A glutamate stands out from a helix of the target, a DUF1659 domain-containing protein from Anaerovibrio, with other acidic side chains and a hydrophobic patch nearby. A nanobody is edited against this surface. All structures are computed, and each change in binding reflects how a prediction model rates the interface, with nothing measured.

Target: MAVLKSNETTSMKLQYITDNTDGKETYSTVTVSGISKAVSDADFAELAEGMASLQKFTLRNMTRLDSAKIVEE

Starting nanobody: QVQLVESGGGLVQPGGSLRLSCAASGFTIITNIMGWFRQDPGKEREFVAALFKGSSFAAYADSVKGRFTISRDNAKNTLYLQMNNPKPEDTAVYYCARIVPRRGYSPRERKIYWGQGTQVTVSS

Here is the predicted structure of the unmutated complex.
């Protein structure tokens, strides 16, 4: 019996601060999908920072999400 | 010296296809993260797709994944966006972009170099 990974995906979540009133923050999240799992974290961060420079809101977090389905054969 | 010139925009029917081109000069696209962005009037520019340097690895916005494909031709120094099965909500001015990494020692703003844009209109 073999255990394999399938449907491996990598995505990026960019969380922006869209408002800060009296210390209460609100957020918006942009998701980028279809990123190869082989992309280095450095290149990942370069894309994220480039995207953040296109809009006025502060980038609070960038998150890399790697996902896979586990399959038994 | 850095130039990005988009072409290939126009009117397309839903379910059709269109290929955008971006001819680059003044730099080599394979050594840069290159992207496509789009903008509706009165709105912020929105990410569509990016192609990572030195490879064929790409990233896509959820709204276009499975329909659009970003690619490049290194010999022509040209970036492409293949738009399959476009929808009316894909109507926008499409911009080619060079994403420049954050600078090292000296603090400077990250810079994105843009083309002039090409209009894509998907009829309803």
């Amino acid at each position: 019996m073999a255990v394999l990974k399938s449907n491996e995906t990598t995505s990026m979540k960019l969380q922006y601060i869209t408002d800060n009133t009296d210390g209460k923050e609100t957020y918006s999240t942009v998701t980028v999908s279809g990123i190869s799992k082989a992309v280095s974290d450095a290149d990942f961060a370069e894309l994220a920072e480039g995207m953040a420079s296109l809009q006025k809101f502060t980038l609070r977090n960038m998150t890399r999400l790697d996902s896979a389905k586990i399959v038994e054969e | 010296q850095v130039q990005l010139v988009e072409s290939g925009g126009g009117l397309v029917q839903p379910g059709g296809s269109l290929r955008l081109s971006c001819a680059a000069s003044g730099f080599t696209i394979i050594t840069n993260i290159m992207g496509w962005f789009r903008q509706d009037p009165g709105k912020e520019r929105e990410f569509v797709a990016a192609l990572f340097k030195g490879s064929s690895f790409a990233a896509y916005a959820d709204s276009v994944k499975g329909r659009f494909t970003i690619s490049r031709d290194n010999a022509k120094n040209t970036l492409y966006l293949q738009m399959n099965n476009p929808k009316p909500e894909d109507t926008a001015v499409y911009y080619c972009a060079r994403i420049v990494p954050r600078r090292g020692y000296s603090p400077r703003e990250r810079k994105i170099y843009w083309g002039q844009g090409t209009q894509v209109t998907v009829s309803s």

Numbering runs sequentially along each chain, without an antibody scheme. Edits are always to the nanobody, and each step builds on, and is compared with, the best design so far.

Step 1. What follows from changing valine 100 to glycine, lysine 111 to leucine and isoleucine 112 to leucine in CDR3? Only Ile112 has steady contacts, with target Gly50 and Leu54.

Result: The design ranks better, and all three edits carry forward. Gly100 grazes target Glu46, and neither leucine makes steady contact. Binder Arg102 trades its salt bridge to Glu49 for a hydrogen bond to Ser53, but the contacts offer no clear explanation.

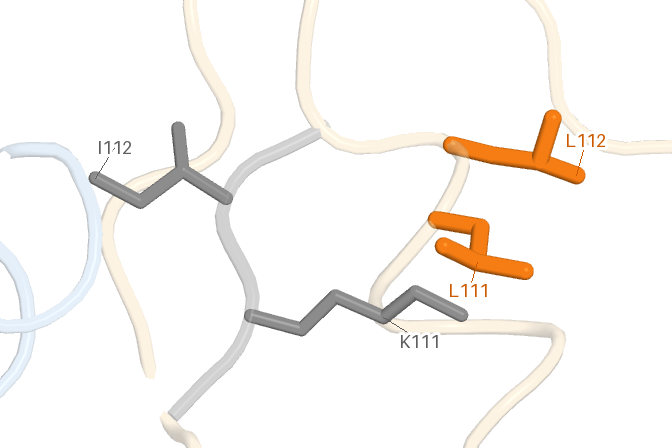
Isoleucine 112 to leucine and lysine 111 to leucine, with old side chains gray and new ones orange; target residues, blue in these close-ups, are too distant to appear. Each close-up shows one of several predicted models, with close polar atoms joined by dashes; the text goes by what most predictions agree on, which may be fewer bonds.

Step 2. How does CDR2 respond to phenylalanine 52 to tyrosine and phenylalanine 57 to threonine? Phe52 rests on target Ile35, Val39, Asp43 and Leu47, and Phe57 on Ser36, Ala38 and Val39.

Result: It scores far below the best design so far, and the model cannot place it reliably. Both edits put hydroxyls on a largely hydrophobic surface, so either could be responsible.

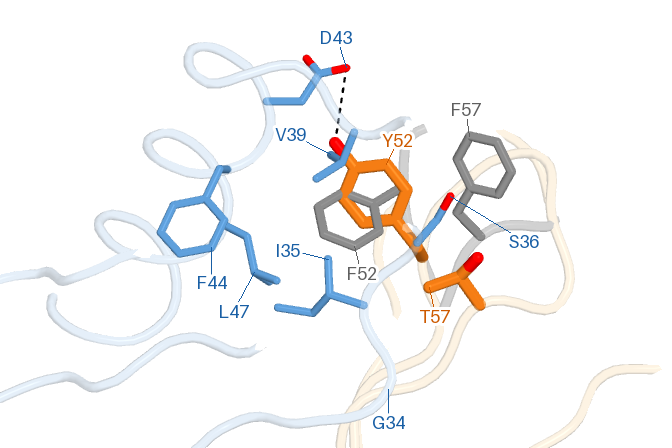
Phenylalanine 52 to tyrosine and phenylalanine 57 to threonine, near target Ile35, Val39 and Leu47.

Step 3. What about isoleucine 33 to threonine in CDR1, with alanine 58 to threonine in CDR2? Ile33 lies against target Glu46 and Leu47, while Ala58 brushes Gly34, Ile35 and Ser36.

Result: Predicted affinity is higher, and both edits are kept. Thr33 hydrogen-bonds to Glu46, and Thr58 to Ser36, including a link between backbones. Polar partners plausibly suit both spots.

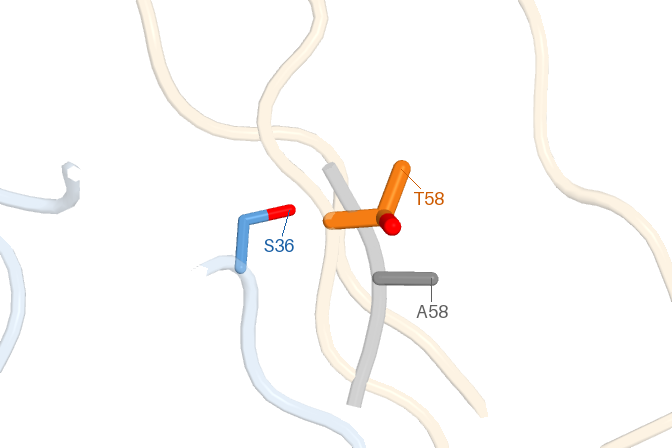
Alanine 58 to threonine, beside target Ser36.

Step 4. What happens with phenylalanine 52 to aspartate and threonine 58 to glutamate? Phe52 now covers target Val39, Asp43 and Leu47, and Thr58 holds Ser36.

Result: The variant ranks far worse, with no dependable binding position. Added negative charge near Asp43, together with the loss of a hydrophobic ring, is a likely cause.

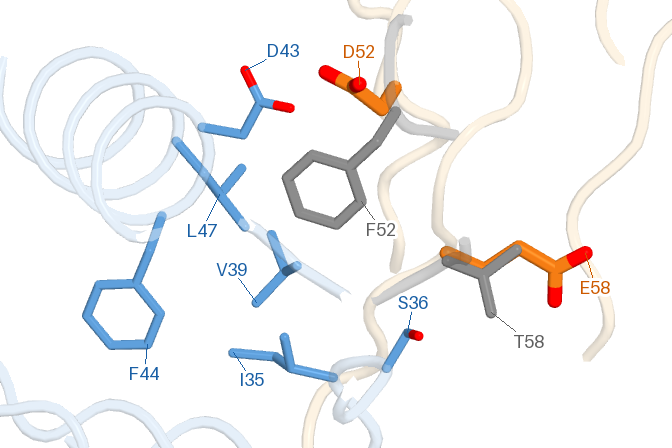
Phenylalanine 52 to aspartate and threonine 58 to glutamate, near target Ser36, Asp43 and Leu47.

Step 5. And lysine 53 to phenylalanine in CDR2, with glycine 100 to asparagine? Lys53 forms salt bridges with target Asp43 and Glu46, and Gly100 skims Glu46.

Result: The pair is predicted to weaken binding greatly, leaving the complex uncertain. Phenylalanine cannot balance the acids, though Asn100 may also matter.

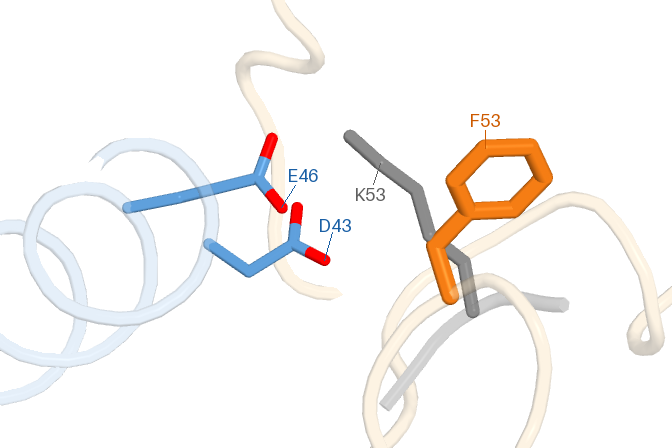
Lysine 53 to phenylalanine, overlaid on the earlier complex beside target Asp43 and Glu46.

Step 6. What comes of threonine 58 to leucine and isoleucine 99 to proline? Thr58 bonds to target Ser36, while Ile99 in CDR3 leans on Glu46 and Leu47.

Result: Predicted affinity is much lower. The nanobody shifts, Leu58 loses steady contact, and Pro99 meets target Ser53 instead. Two supports have probably gone at once.

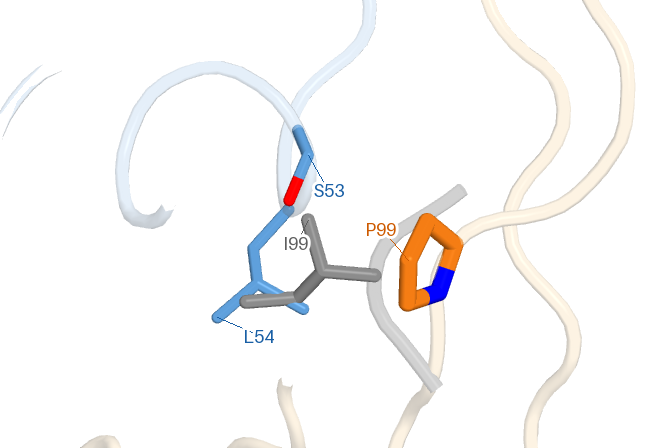
Isoleucine 99 to proline near target Ser53 and Leu54, with the old binder overlaid on the new pose.

Step 7. How do threonine 58 to glutamine and leucine 111 to threonine fare? Thr58 holds target Ser36, and Leu111 has no steady partner.

Result: The design scores below the best so far. Gln58 only grazes the target loop, and Thr111 makes no lasting contact. The Ser36 bonds vanish, suggesting that polarity alone is insufficient at 58.

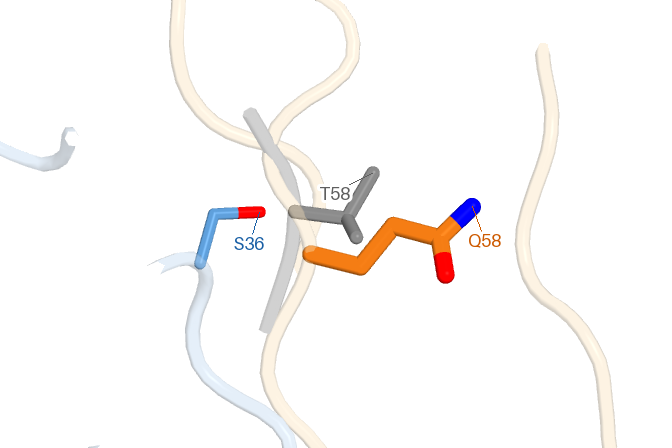
Threonine 58 to glutamine, beside target Ser36.

Step 8. What of threonine 58 to proline and arginine 102 to tyrosine? Thr58 bonds to target Ser36, and Arg102 lies against Ala45 and Glu49.

Result: This is expected to be a weaker binder. Tyr102 still meets Glu49, but without a positive charge. Pro58 loses the Ser36 bonds, perhaps because proline has no backbone NH to donate.

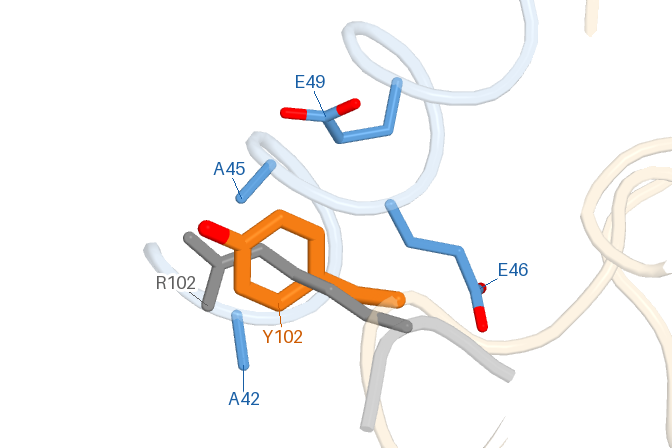
Arginine 102 to tyrosine, near target Ala45, Glu46 and Glu49.

Step 9. What do phenylalanine 52 to leucine and leucine 112 to phenylalanine do together? Phe52 sits on target Val39, Asp43 and Leu47, while Leu112 has by now settled on Gly50 and Leu54.

Result: The variant ranks far worse and has no trustworthy placement. Both positions stay hydrophobic, so shape is the likelier problem.

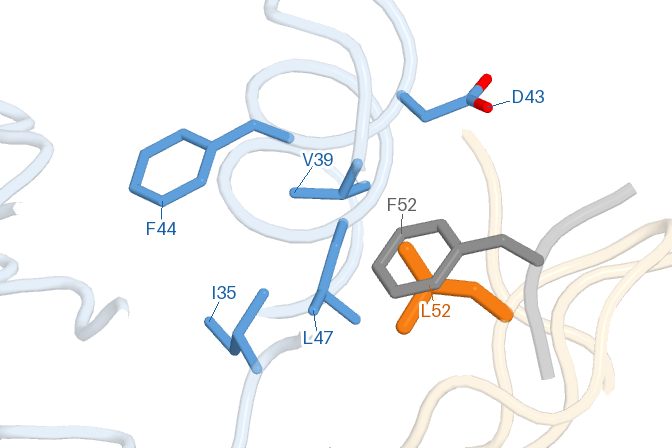
Phenylalanine 52 to leucine, among target Ile35, Val39, Asp43 and Leu47.

Step 10. Suppose leucine 112 to phenylalanine comes with lysine 53 to arginine instead? Leu112 touches target Gly50 and Leu54, and Lys53 pairs with Asp43 and Glu46.

Result: Predicted affinity is about the same, and neither edit is kept. Arg53 preserves the salt bridges and Phe112 the packing. That points to Leu52 as the main trouble in step 9.

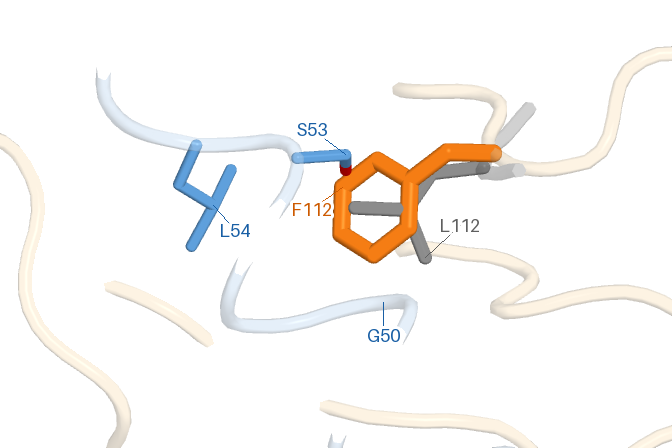
Leucine 112 to phenylalanine, beside target Gly50, Ser53 and Leu54.

Step 11. What is the effect of tyrosine 105 to arginine and arginine 110 to proline? Neither CDR3 residue currently has a steady target contact.

Result: The pair is predicted to strengthen binding and carries forward. Neither new residue makes steady contact, but binder Arg102 gains a backbone hydrogen bond with Glu46 as Thr33 loses its bond there. A change in loop shape is possible, though the contacts leave the cause open.

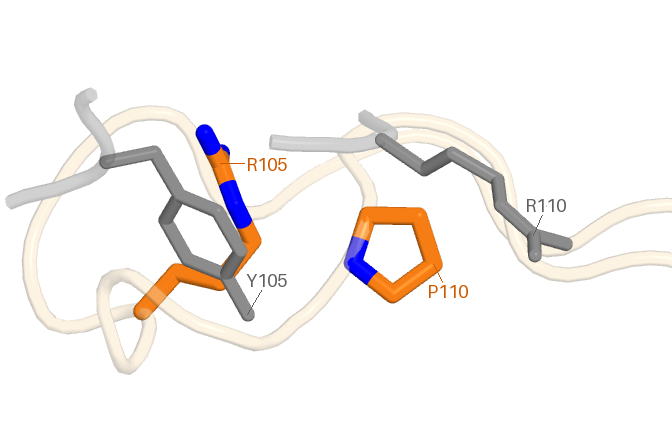
Tyrosine 105 to arginine and arginine 110 to proline, with the old binder overlaid and no target residue close enough to draw.

Step 12. How about threonine 33 to isoleucine, phenylalanine 57 to glycine and leucine 112 to valine? Thr33 now brushes target Glu46, Phe57 covers Ser36, Ala38 and Val39, and Leu112 meets Gly50 and Leu54.

Result: The design ranks worse. Ile33 lies against Asp43 and Glu46, Gly57 scarcely reaches Ser36, and Val112 loses Leu54. Reduced hydrophobic packing probably contributes.

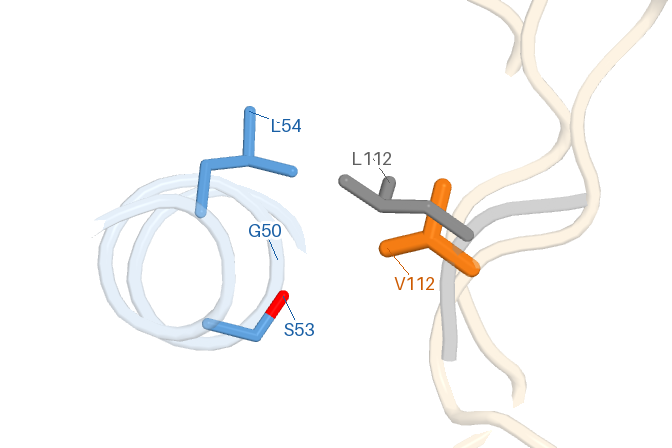
Leucine 112 to valine, near target Gly50 and Leu54.

Step 13. What if threonine 33 to isoleucine joins alanine 50 to valine and leucine 111 to tyrosine? Thr33 grazes target Glu46, Ala50 in CDR2 touches Leu47, and Leu111 now rests on Glu49 and Gly50.

Result: It scores far below the best design so far. Ile33 meets Asp43 and Glu46, Val50 keeps Leu47, and Tyr111 adds a hydrogen bond to the Glu46 backbone. However, binder Thr58 lets go of Ser36, so the extra bulk may disturb the fit.

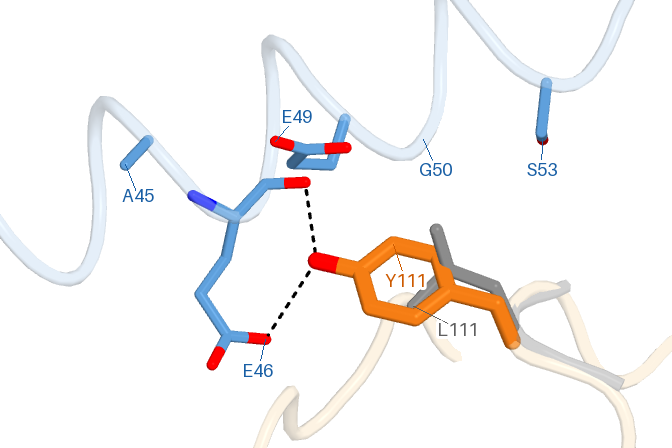
Leucine 111 to tyrosine, near target Glu46, Glu49 and Gly50.

Step 14. What follows from lysine 53 to tyrosine, threonine 58 to phenylalanine and arginine 102 to asparagine? Lys53 pairs with target Asp43 and Glu46, Thr58 bonds to Ser36, and Arg102 engages Glu46 and forms a salt bridge with Glu49.

Result: A much weaker binder is expected, with no reliable arrangement. Removing two positive charges facing the acidic helix is a plausible reason, as is losing Thr58.

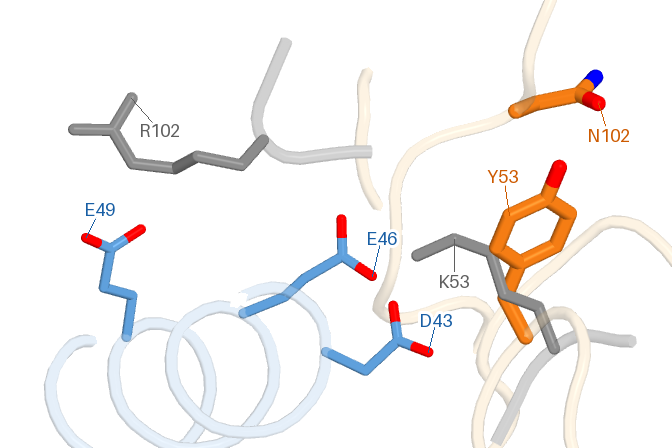
Arginine 102 to asparagine and lysine 53 to tyrosine, overlaid on the earlier complex near target Asp43, Glu46 and Glu49.

Step 15. And serine 56 to aspartate in CDR2, with glutamate 109 to aspartate in CDR3? Neither has a steady target partner.

Result: The ranking is essentially unchanged, and the edits are not retained. Both aspartates stay clear of the target, which probably explains the tolerance.

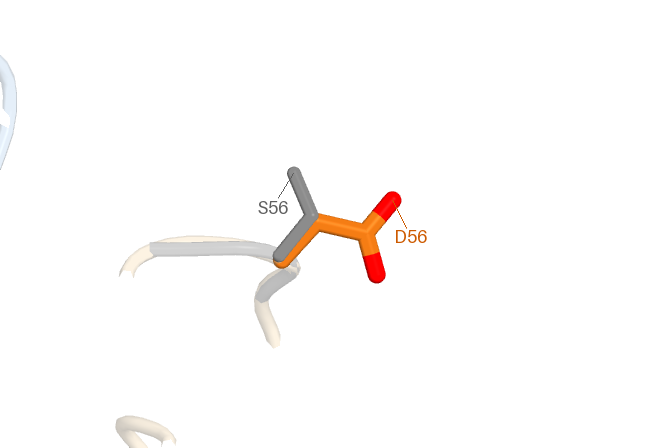
Serine 56 to aspartate, with no target residue close enough to draw.

Step 16. What happens when phenylalanine 52 to tyrosine accompanies leucine 111 to glutamate? Phe52 covers target Val39, Asp43 and Leu47, and Leu111 touches Glu49 and Gly50.

Result: Predicted affinity is far lower. The nanobody moves, Tyr52 keeps only Asp43, and Glu111 loses steady contact. The hydroxyl may fit poorly, and target Glu49 may repel the new acid.

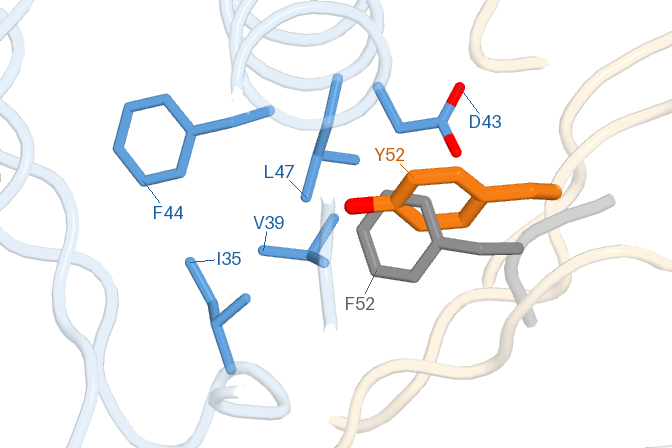
Phenylalanine 52 to tyrosine, near target Val39, Asp43 and Leu47.

Step 17. How do phenylalanine 57 to tryptophan and leucine 112 to valine compare? Phe57 lies over target Ser36, Ala38 and Val39, and Leu112 against Gly50 and Leu54.

Result: The variant ranks worse. Trp57 keeps the same partners, while Val112 again falls short of Leu54, making it the likelier cause.

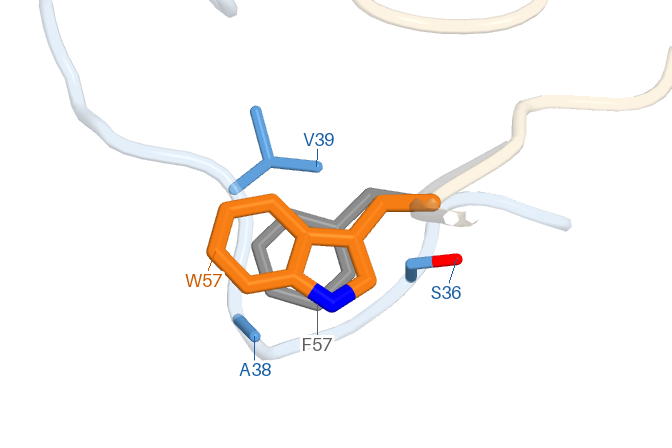
Phenylalanine 57 to tryptophan, beside target Ser36, Ala38 and Val39.

The best design overall comes from step 11 and combines the edits of steps 1, 3 and 11. It ranks far better than the start, and its predicted interface is moderately confident.

Final nanobody: QVQLVESGGGLVQPGGSLRLSCAASGFTIITNTMGWFRQDPGKEREFVAALFKGSSFTAYADSVKGRFTISRDNAKNTLYLQMNNPKPEDTAVYYCARIGPRRGRSPREPLLYWGQGTQVTVSS

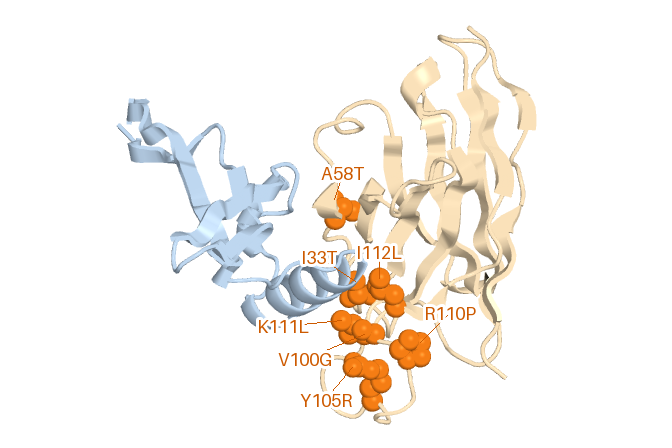
The whole final complex, with the target pale blue, the binder pale orange and side chains that differ from the start as orange spheres.

Since edits came in groups, lessons about single positions are inferences. The predictions favor a binder that covers the target's hydrophobic patch and answers its acids. That means phenylalanine at 52 over Val39 and Leu47, an aromatic ring at 57, and leucine or phenylalanine at 112 to reach Leu54. Binder Ala50, Ile99 and Leu111 add packing, as do framework Phe37, Phe47 and Trp114. Lysine or arginine at 53 suits target Asp43 and Glu46, and arginine at 102 suits Glu49. Threonine at 58 goes with hydrogen bonding to the target loop at Ser36, alongside binder Tyr60 and Asp62 bonding to Gly34 and Ser33.

The predictions argue against replacing Phe52 or Thr58, removing the positive charges at 53 and 102, shortening 112 to valine, or placing acids against the acidic helix.